Editing a minibinder against a putative NAD(P)H nitroreductase

The starting design was a 69-residue minibinder set against a putative NAD(P)H nitroreductase from Alphaproteobacteria. All structures and outcomes described here were computed, and none was measured in an experiment.

Target sequence: MTDDTTPPPNRFPEPGDRLDGATPSAETLTLLARRRSTAARAMQEPGPDAAQLETLLRIAQRVPDHGKMTPWRFIVFRGEGRNHAGAIVSKVFAGANPDAAEDTLAEEAARFSRAPLVIGVVSSVLENHKIPEWEQILSAGAVCQNLLIAANAMGFAGQWLTEWYAYSPHVRDALGLRSGERIAGFVHIGSPGEPPVERLRPNADVTYWDK

Starting binder sequence: MKFKLMEGMVEMIKHYRPDGVVPVIDDDDNEVDIPVDLETGEVESTKEEKEKLMESLRSMGSDELYDFD

Predicted starting complex, target first:
Amino acid sequence: MTDDTTPPPNRFPEPGDRLDGATPSAETLTLLARRRSTAARAMQEPGPDAAQLETLLRIAQRVPDHGKMTPWRFIVFRGEGRNHAGAIVSKVFAGANPDAAEDTLAEEAARFSRAPLVIGVVSSVLENHKIPEWEQILSAGAVCQNLLIAANAMGFAGQWLTEWYAYSPHVRDALGLRSGERIAGFVHIGSPGEPPVERLRPNADVTYWDK
Amino acid sequence: MKFKLMEGMVEMIKHYRPDGVVPVIDDDDNEVDIPVDLETGEVESTKEEKEKLMESLRSMGSDELYDFD
């Protein structure tokens, strides 16, 4: 099996493996210093294939999670599933806005199909746990950012966003969120098109305790 | 006029505008503050103000102004 071909380098470690994360990496520094989101409407086919998607999800979950809590989960929207999610959003919008124009409803229906792949990161907090809810939510945020970084490292554009439908109880129910779950983000992933342009970045607010 | 915002928009406003006051730009380029009752979702506005509010709320969190990267 593996003996008949040269397998790719083993990307993922096993429990007990020694890990040397402190090895310098100029490529990683350049990626982190220069990456920026690309609007989903500017993305193109193809999206990640099945193996790339698995790699994305496995990298994304490598975040501090307070001893294997994993207080988050993924919903993957691809193919026709994107159109079905868009139809849910459009239907909820139409029900609350009976005078909505047809082109407005079409825009709502297109929200999940602009990119070839959308990954919903769900914050799934365990109540009454010794780990505070705040730290569980931060873990889900780390997953969203790790997805962006991994997608960019694989050569895909990414955008992490939420909009009104992420906050809608009706949409959350229709997407299968359980009681108490929230959308941490919808991460759109696709082949890059027009590159993003750098924006103004304010200086960090830093306080030093070196005395 | 009086109308009620959909629940998803009210919850989003609680996050982005916890004072319940949403600024919009009218057709005359004037900034107009639109108060939203965050408990009921109720808004009193002109027809033009409603249109500008809905346009703003549909794109809140997704346009260049709210792209946090």

The binder met the target with two helices and a tail. Met9, Glu11, Met12 and His15 of its first helix lay across target Trp164 and Tyr167, with binder Met6 alongside. From the second helix, Met54 and Arg58 rested on target Phe93. The binder's last residue, Asp69, reached a basic patch formed by target Arg35, Arg36 and Arg199. Each variant was made from, and compared with, the best design so far, called the reference.

1. The first variant combined Met9→Trp, Phe68→Tyr and Asp69→Trp. Met9 had rested on target Trp164, Phe68 had grazed target Arg199, and Asp69 had formed a salt bridge with target Arg35 and hydrogen bonds with target Ser37. Predicted affinity decreased, and the binder could not be placed reliably. Losing an acid beside several arginines was a plausible cause, though the edits were not separated.

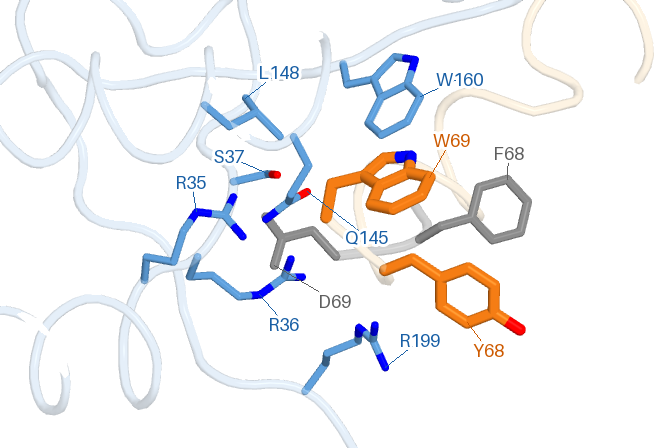
Asp69→Trp and Phe68→Tyr, with old side chains in gray, new ones in orange, and target residues including Arg35, Arg36, Ser37 and Arg199 in blue. Here and below, any dashes link polar atoms that lie close in one sampled model; the text goes by what most predictions agree on, which may be fewer bonds.

2. Arg58→Gln changed a second-helix residue that lay against target Phe93 and Thr104 and made a salt bridge with target Glu108, close to the like charge of target Arg111. The variant was inferior by the score, and its position was uncertain. Glutamine is shorter and neutral, so it probably gave up the salt bridge and some packing.

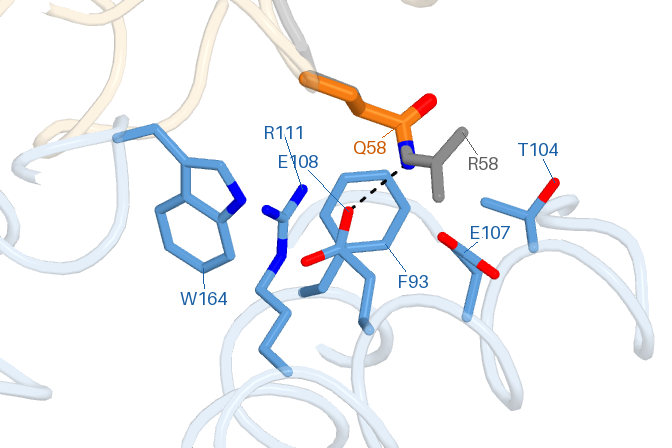
Arg58→Gln beside target Phe93, Thr104, Glu108 and Arg111.

3. Gly8→Ser, Arg58→Asn and Asp69→Ala came together. Gly8, in the first helix, had lightly touched target Trp164 and Tyr167 through Pro169, while Arg58 and Asp69 had paired with target Glu108 and Arg35. Predicted affinity decreased sharply. No dependable arrangement emerged, perhaps because both salt-bridging side chains were gone at once.

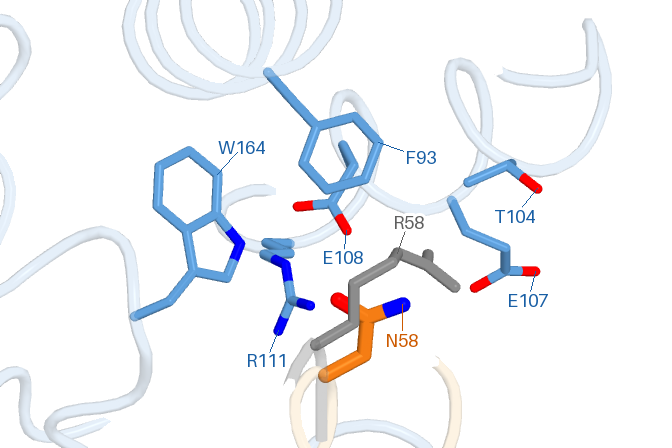
Arg58→Asn with target Phe93, Glu107 and Glu108.

4. The next edits were Met12→Ala, His15→Ala and Arg58→Glu. Met12 had covered target Glu163, Trp164 and Tyr167, His15 had leaned on that same tyrosine, and Arg58 had paired with target Glu108. By the score this variant was far inferior, with no settled binding position. The alanines probably removed packing and the glutamate probably faced repulsion, in unknown proportions.

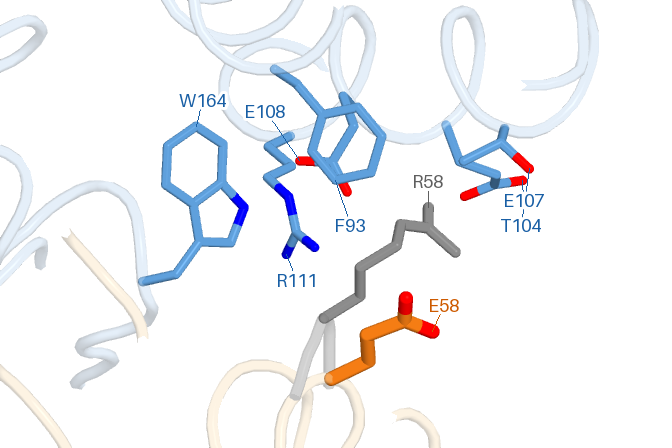
Arg58→Glu near target Glu107, Glu108 and Arg111.

5. Arg58→Asp alone put a short acid where arginine had spanned target Phe93, Thr104 and Glu108. A large decrease in predicted affinity followed, and the modelled complex was unreliable. Aspartate would offer the phenylalanine little surface and would bring negative charge toward target Glu107 and Glu108.

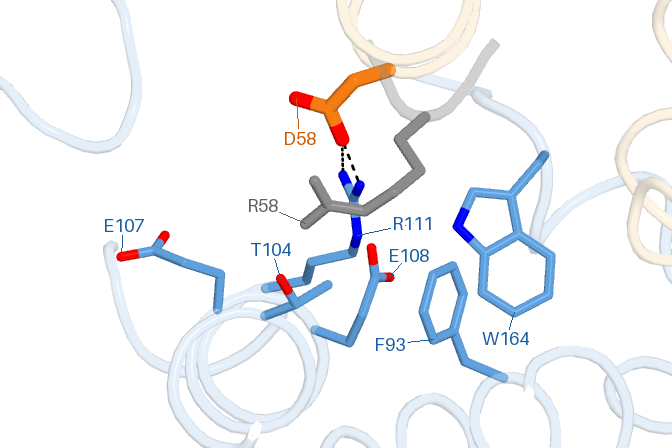
Arg58→Asp among target Phe93, Thr104, Glu107 and Glu108.

6. Met9→Gly, Arg58→Met and Phe68→Val altered the contact with target Trp164, the salt bridge to target Glu108 and a glancing touch on target Arg199, respectively. The result was far inferior by the score and had no clear placement. Glycine tends to loosen helices and methionine cannot form a salt bridge, so there was more than one likely cause.

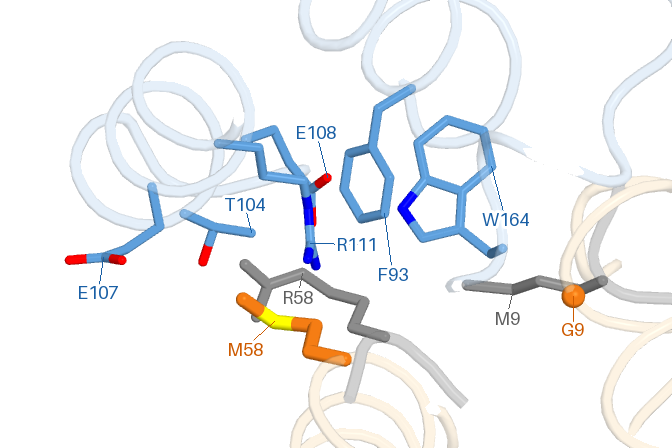
Arg58→Met and Met9→Gly with target Phe93, Glu108 and Trp164.

7. This variant carried Met6→Ala, Gly8→Ala and Ser62→Pro. Met6, just before the first helix, had nestled against target Val92, Phe93, Ala96 and Trp164. Gly8 had skimmed the surface around target Tyr167, and Ser62, in the tail, had hydrogen-bonded to target Glu163. Predicted affinity decreased greatly, leaving no trustworthy contacts to inspect. Lost hydrophobic packing, crowding at position 8 and proline's inability to donate a hydrogen bond could each have contributed.

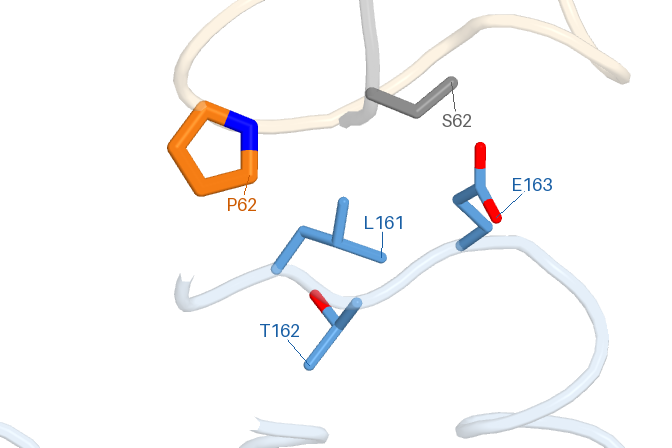
Ser62→Pro near target Leu161, Thr162 and Glu163, with the variant laid onto the reference's pose.

8. Arg58→Lys kept a positive charge at the position facing target Phe93 and Glu108. The variant was far inferior by the score, and its orientation was unresolved. Since lysine fared worse than neutral glutamine, charge alone could not explain this position. Arginine's reach and its flat, hydrogen-bonding guanidinium group probably mattered.

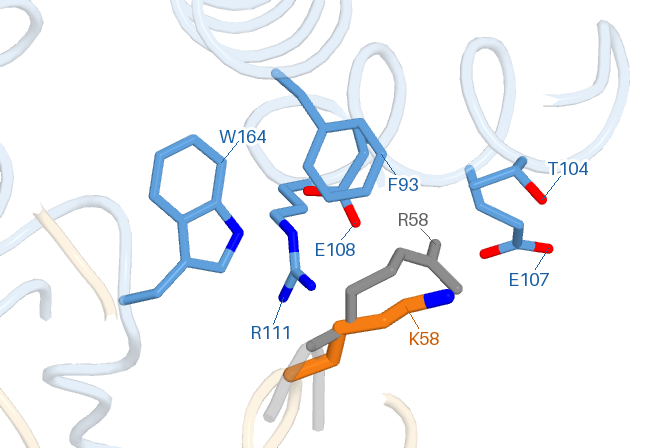
Arg58→Lys beside target Phe93, Thr104 and Glu108.

9. Tyr16→Lys replaced a ring at the end of the first helix that had only brushed target Thr162 and Tyr167. Predicted affinity increased, and this variant became the reference. Lys16 hydrogen-bonded to both the backbone and side chain of target Thr162, suggesting that a flexible donor reached oxygens the tyrosine had missed. Elsewhere, binder Phe68 settled onto target Trp160 and Thr162, while binder Ser62 lost its packing against target Glu163.

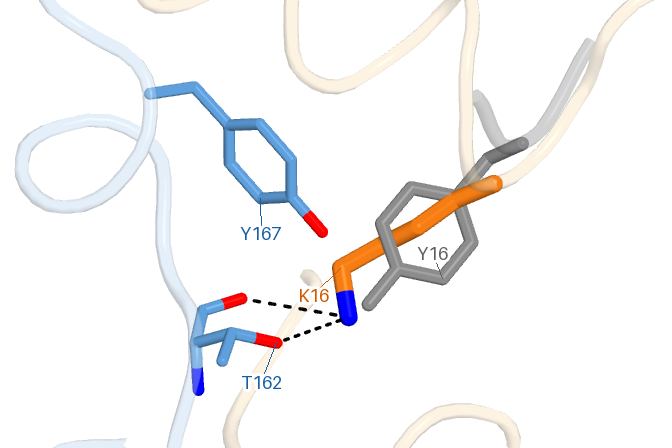
Tyr16→Lys with target Thr162 and Tyr167.

10. Arg17→Lys, Ser59→Asn and Leu65→Glu lay at the margins. The loop residues Arg17 and Leu65 had made no lasting target contact, and Ser59, in the second helix, had grazed target Glu163. Superior by the score, the variant became the reference with all three edits. Asn59 lightly touched target Arg41, Arg111 and Glu163, and the other two still lacked steady partners. These contacts did not explain the gain.

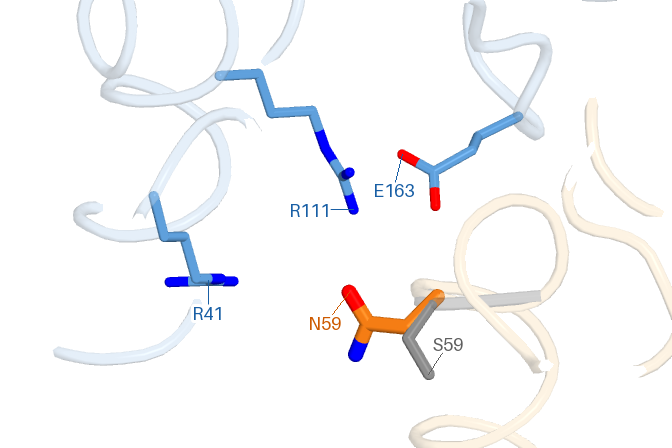
Ser59→Asn near target Arg41, Arg111 and Glu163.

11. Lys16→Tyr, Ile25→Leu and Arg58→Met were applied next. In the reference, Lys16 bonded to target Thr162 and lay against target Tyr167, Ile25 sat in a strand without steady target contact, and Arg58 bridged to both target Glu107 and Glu108. Predicted affinity decreased steeply. Tyr16 made only faint contacts, while Met58 packed against target Phe93, Thr104 and Glu108 and kept the backbone hydrogen bond to target Arg111. Packing apparently could not make up for the polar interactions lost at the two sites.

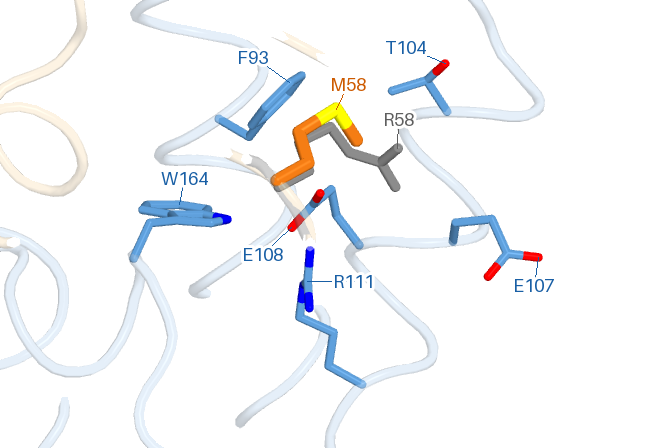
Arg58→Met among target Phe93, Thr104, Glu107 and Glu108.

12. Met9→Phe put an aromatic ring where methionine had rested on target Trp164. Predicted affinity was essentially unchanged, and the reference stayed. Phe9 touched both target Phe93 and Trp164, but binder Met6 lost target Val92 and binder Met54 lost target Phe93. The gains and losses may have cancelled.

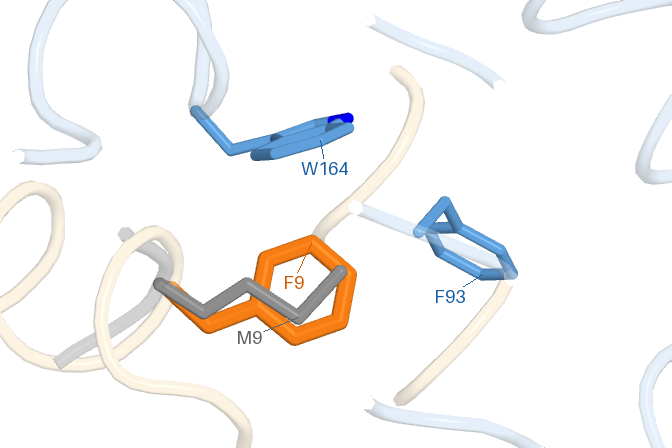
Met9→Phe beside target Phe93 and Trp164.

13. Lys16→Gln, Arg58→Trp and Phe68→His changed the donor to target Thr162, the partner of target Glu107 and Glu108, and the ring lying on target Trp160 and Thr162. The combination proved far inferior by the score, with no reliable geometry. Earlier single edits made the loss of Arg58 a likely contributor, although tryptophan was not tested there alone.

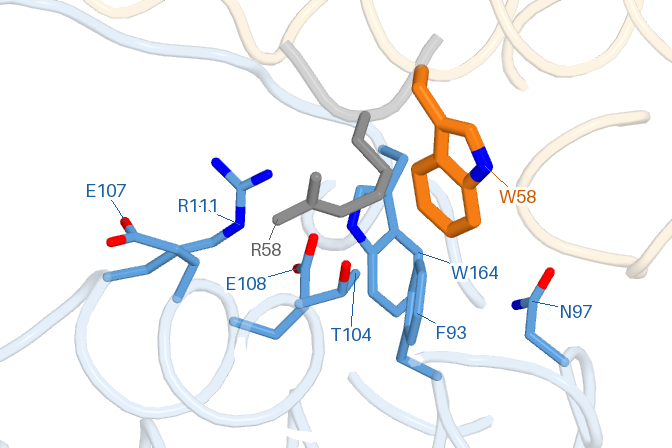
Arg58→Trp with target Phe93, Asn97, Glu107 and Glu108.

14. Another variant joined Lys16→Leu, Arg58→Glu and Asp69→Glu. Lys16 had bonded to target Thr162, Arg58 to target Glu107 and Glu108, and Asp69 to target Arg35 and Ser37. There was a large decrease in predicted affinity, and the binder's location became uncertain. Leucine's side chain cannot hydrogen-bond and Glu58 would face two acids, so the result said little about the longer acid at position 69.

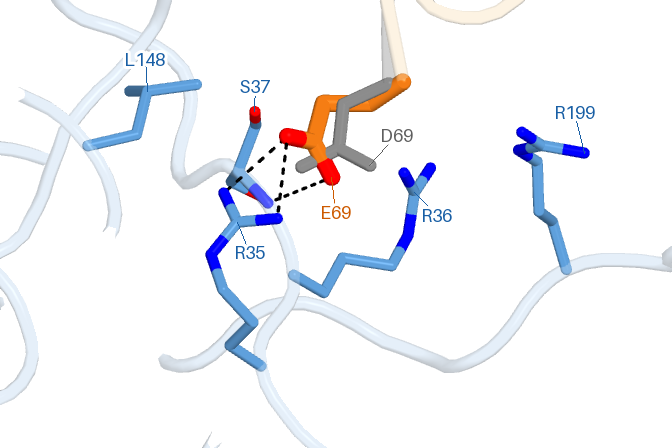
Asp69→Glu near target Arg35, Arg36, Ser37 and Arg199.

15. Met6→Ser and Gly8→Ala were combined with Ser56→Ile. Met6 had covered the hydrophobic patch around target Phe93, Gly8 had skimmed target Trp164, Tyr167 and Ser168, and Ser56 in the second helix had no regular target partner. By the score the variant was far inferior, and it could not be positioned with confidence. As in variant 7, a smaller residue 6 came with a larger residue 8, so either lost packing or crowding could have been responsible.

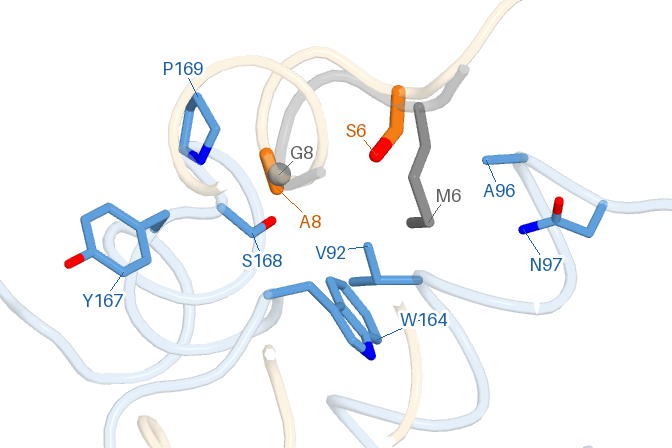
Met6→Ser and Gly8→Ala near target Val92, Ala96, Trp164 and Tyr167, with the variant laid onto the reference's pose.

16. Phe68→His exchanged the tail's ring on target Trp160 and Thr162 for a smaller, polar one. The variant was about level by the score and was not carried forward. His68 kept both contacts, added target Leu161 and hydrogen-bonded to target Thr162, while binder Met54 lost target Phe93. The site seemed to accept either ring, making this edit an unlikely main cause of the drop in variant 13.

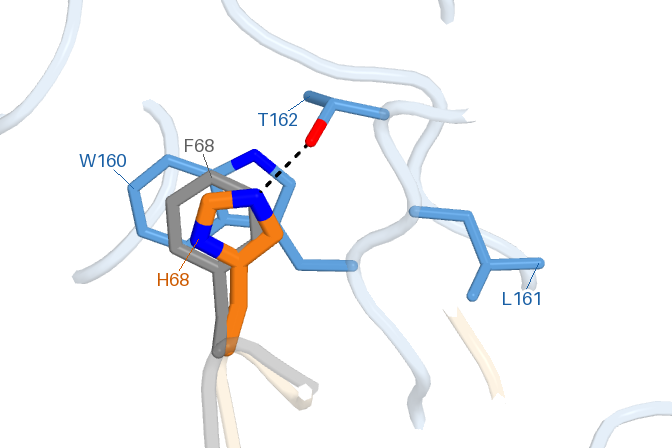
Phe68→His beside target Trp160, Leu161 and Thr162.

17. Lys16→Tyr, now alone, restored the original residue where lysine had bonded to target Thr162 and leaned on target Tyr167. Predicted affinity decreased. Tyr16 packed against target Tyr167 but made neither hydrogen bond, supporting the value of those bonds. The drop was smaller than in variant 11, suggesting that the other edits there, most likely Arg58→Met, had added to the cost.

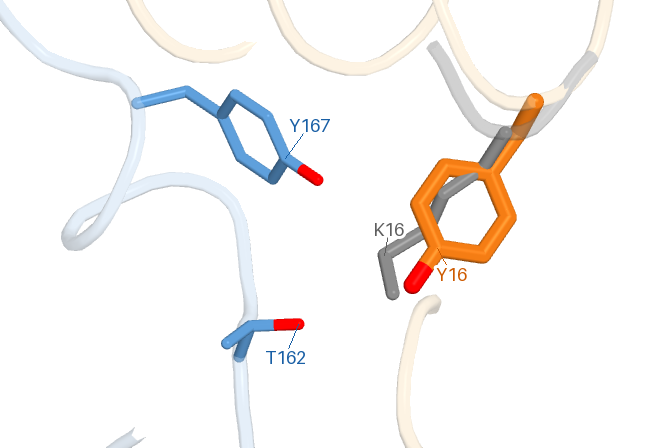
Lys16→Tyr with target Thr162 and Tyr167.

18. Met9→Phe was combined with two tail edits, Glu64→Pro and Asp67→Ser. Met9 had lain on target Trp164, Glu64 had no steady target partner, and Asp67 had brushed target Gln159 and Trp160. Predicted affinity increased, making this the new reference. Phe9 packed against target Trp164, Pro64 and Ser67 made no lasting contacts, and binder Asp69 gained a salt bridge with target Arg199. Binder Met6 and Met54 lost target Val92 and Phe93, respectively, and binder Ser62 lost a backbone hydrogen bond to target Glu163. Because Met9→Phe alone had been neutral, the tail edits may have helped by repositioning Asp69, though neither was isolated.

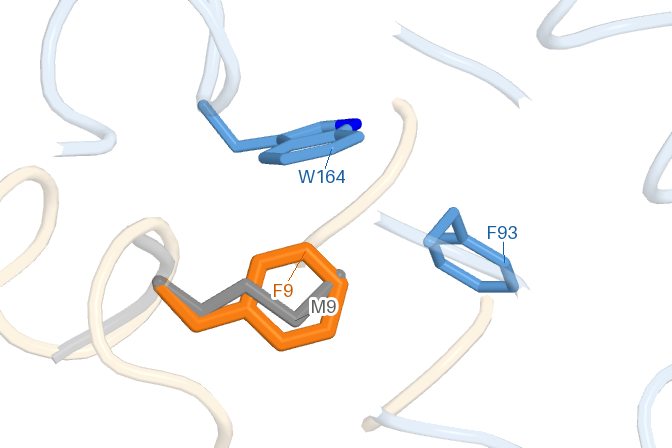
Met9→Phe with target Phe93 and Trp164.

Variant 18 was the best design overall, far superior to the start by the score and with a confidently predicted interface. It carried Met9→Phe, Tyr16→Lys, Arg17→Lys, Ser59→Asn, Glu64→Pro, Leu65→Glu and Asp67→Ser.

Final binder sequence: MKFKLMEGFVEMIKHKKPDGVVPVIDDDDNEVDIPVDLETGEVESTKEEKEKLMESLRNMGSDPEYSFD

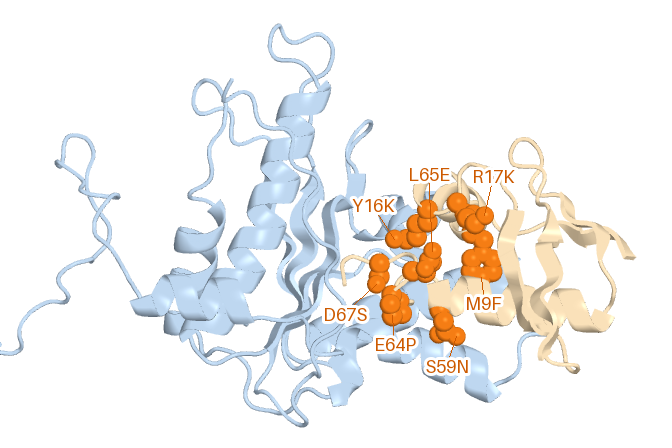
The whole final complex, with the target in pale blue, the binder in pale orange, and side chains that differ from the start as orange spheres.

The predictions favored a binder that covered target Phe93, Trp164 and Tyr167 with sizeable side chains: Met6, methionine or phenylalanine at position 9, Met12 and His15, with glycine retained at position 8. Variants that shrank these side chains or enlarged Gly8 all lost predicted affinity, although each carried several edits.

The clearest preferences were for two polar positions on the binder. Position 58 favored arginine, which lay on target Phe93 while reaching target Glu107 and Glu108. Glutamine, aspartate and even lysine were substitutions to avoid there. Position 16 favored lysine over tyrosine, probably for its hydrogen bonds to target Thr162.

In the tail, the predictions accepted phenylalanine or histidine at position 68 against target Trp160. They also favored keeping Asp69, which ended up paired with target Arg36 and Arg199, though it was only ever replaced alongside other edits. Positions with little direct contact, including 17, 59, 64, 65 and 67, left room for change while these anchors stayed in place.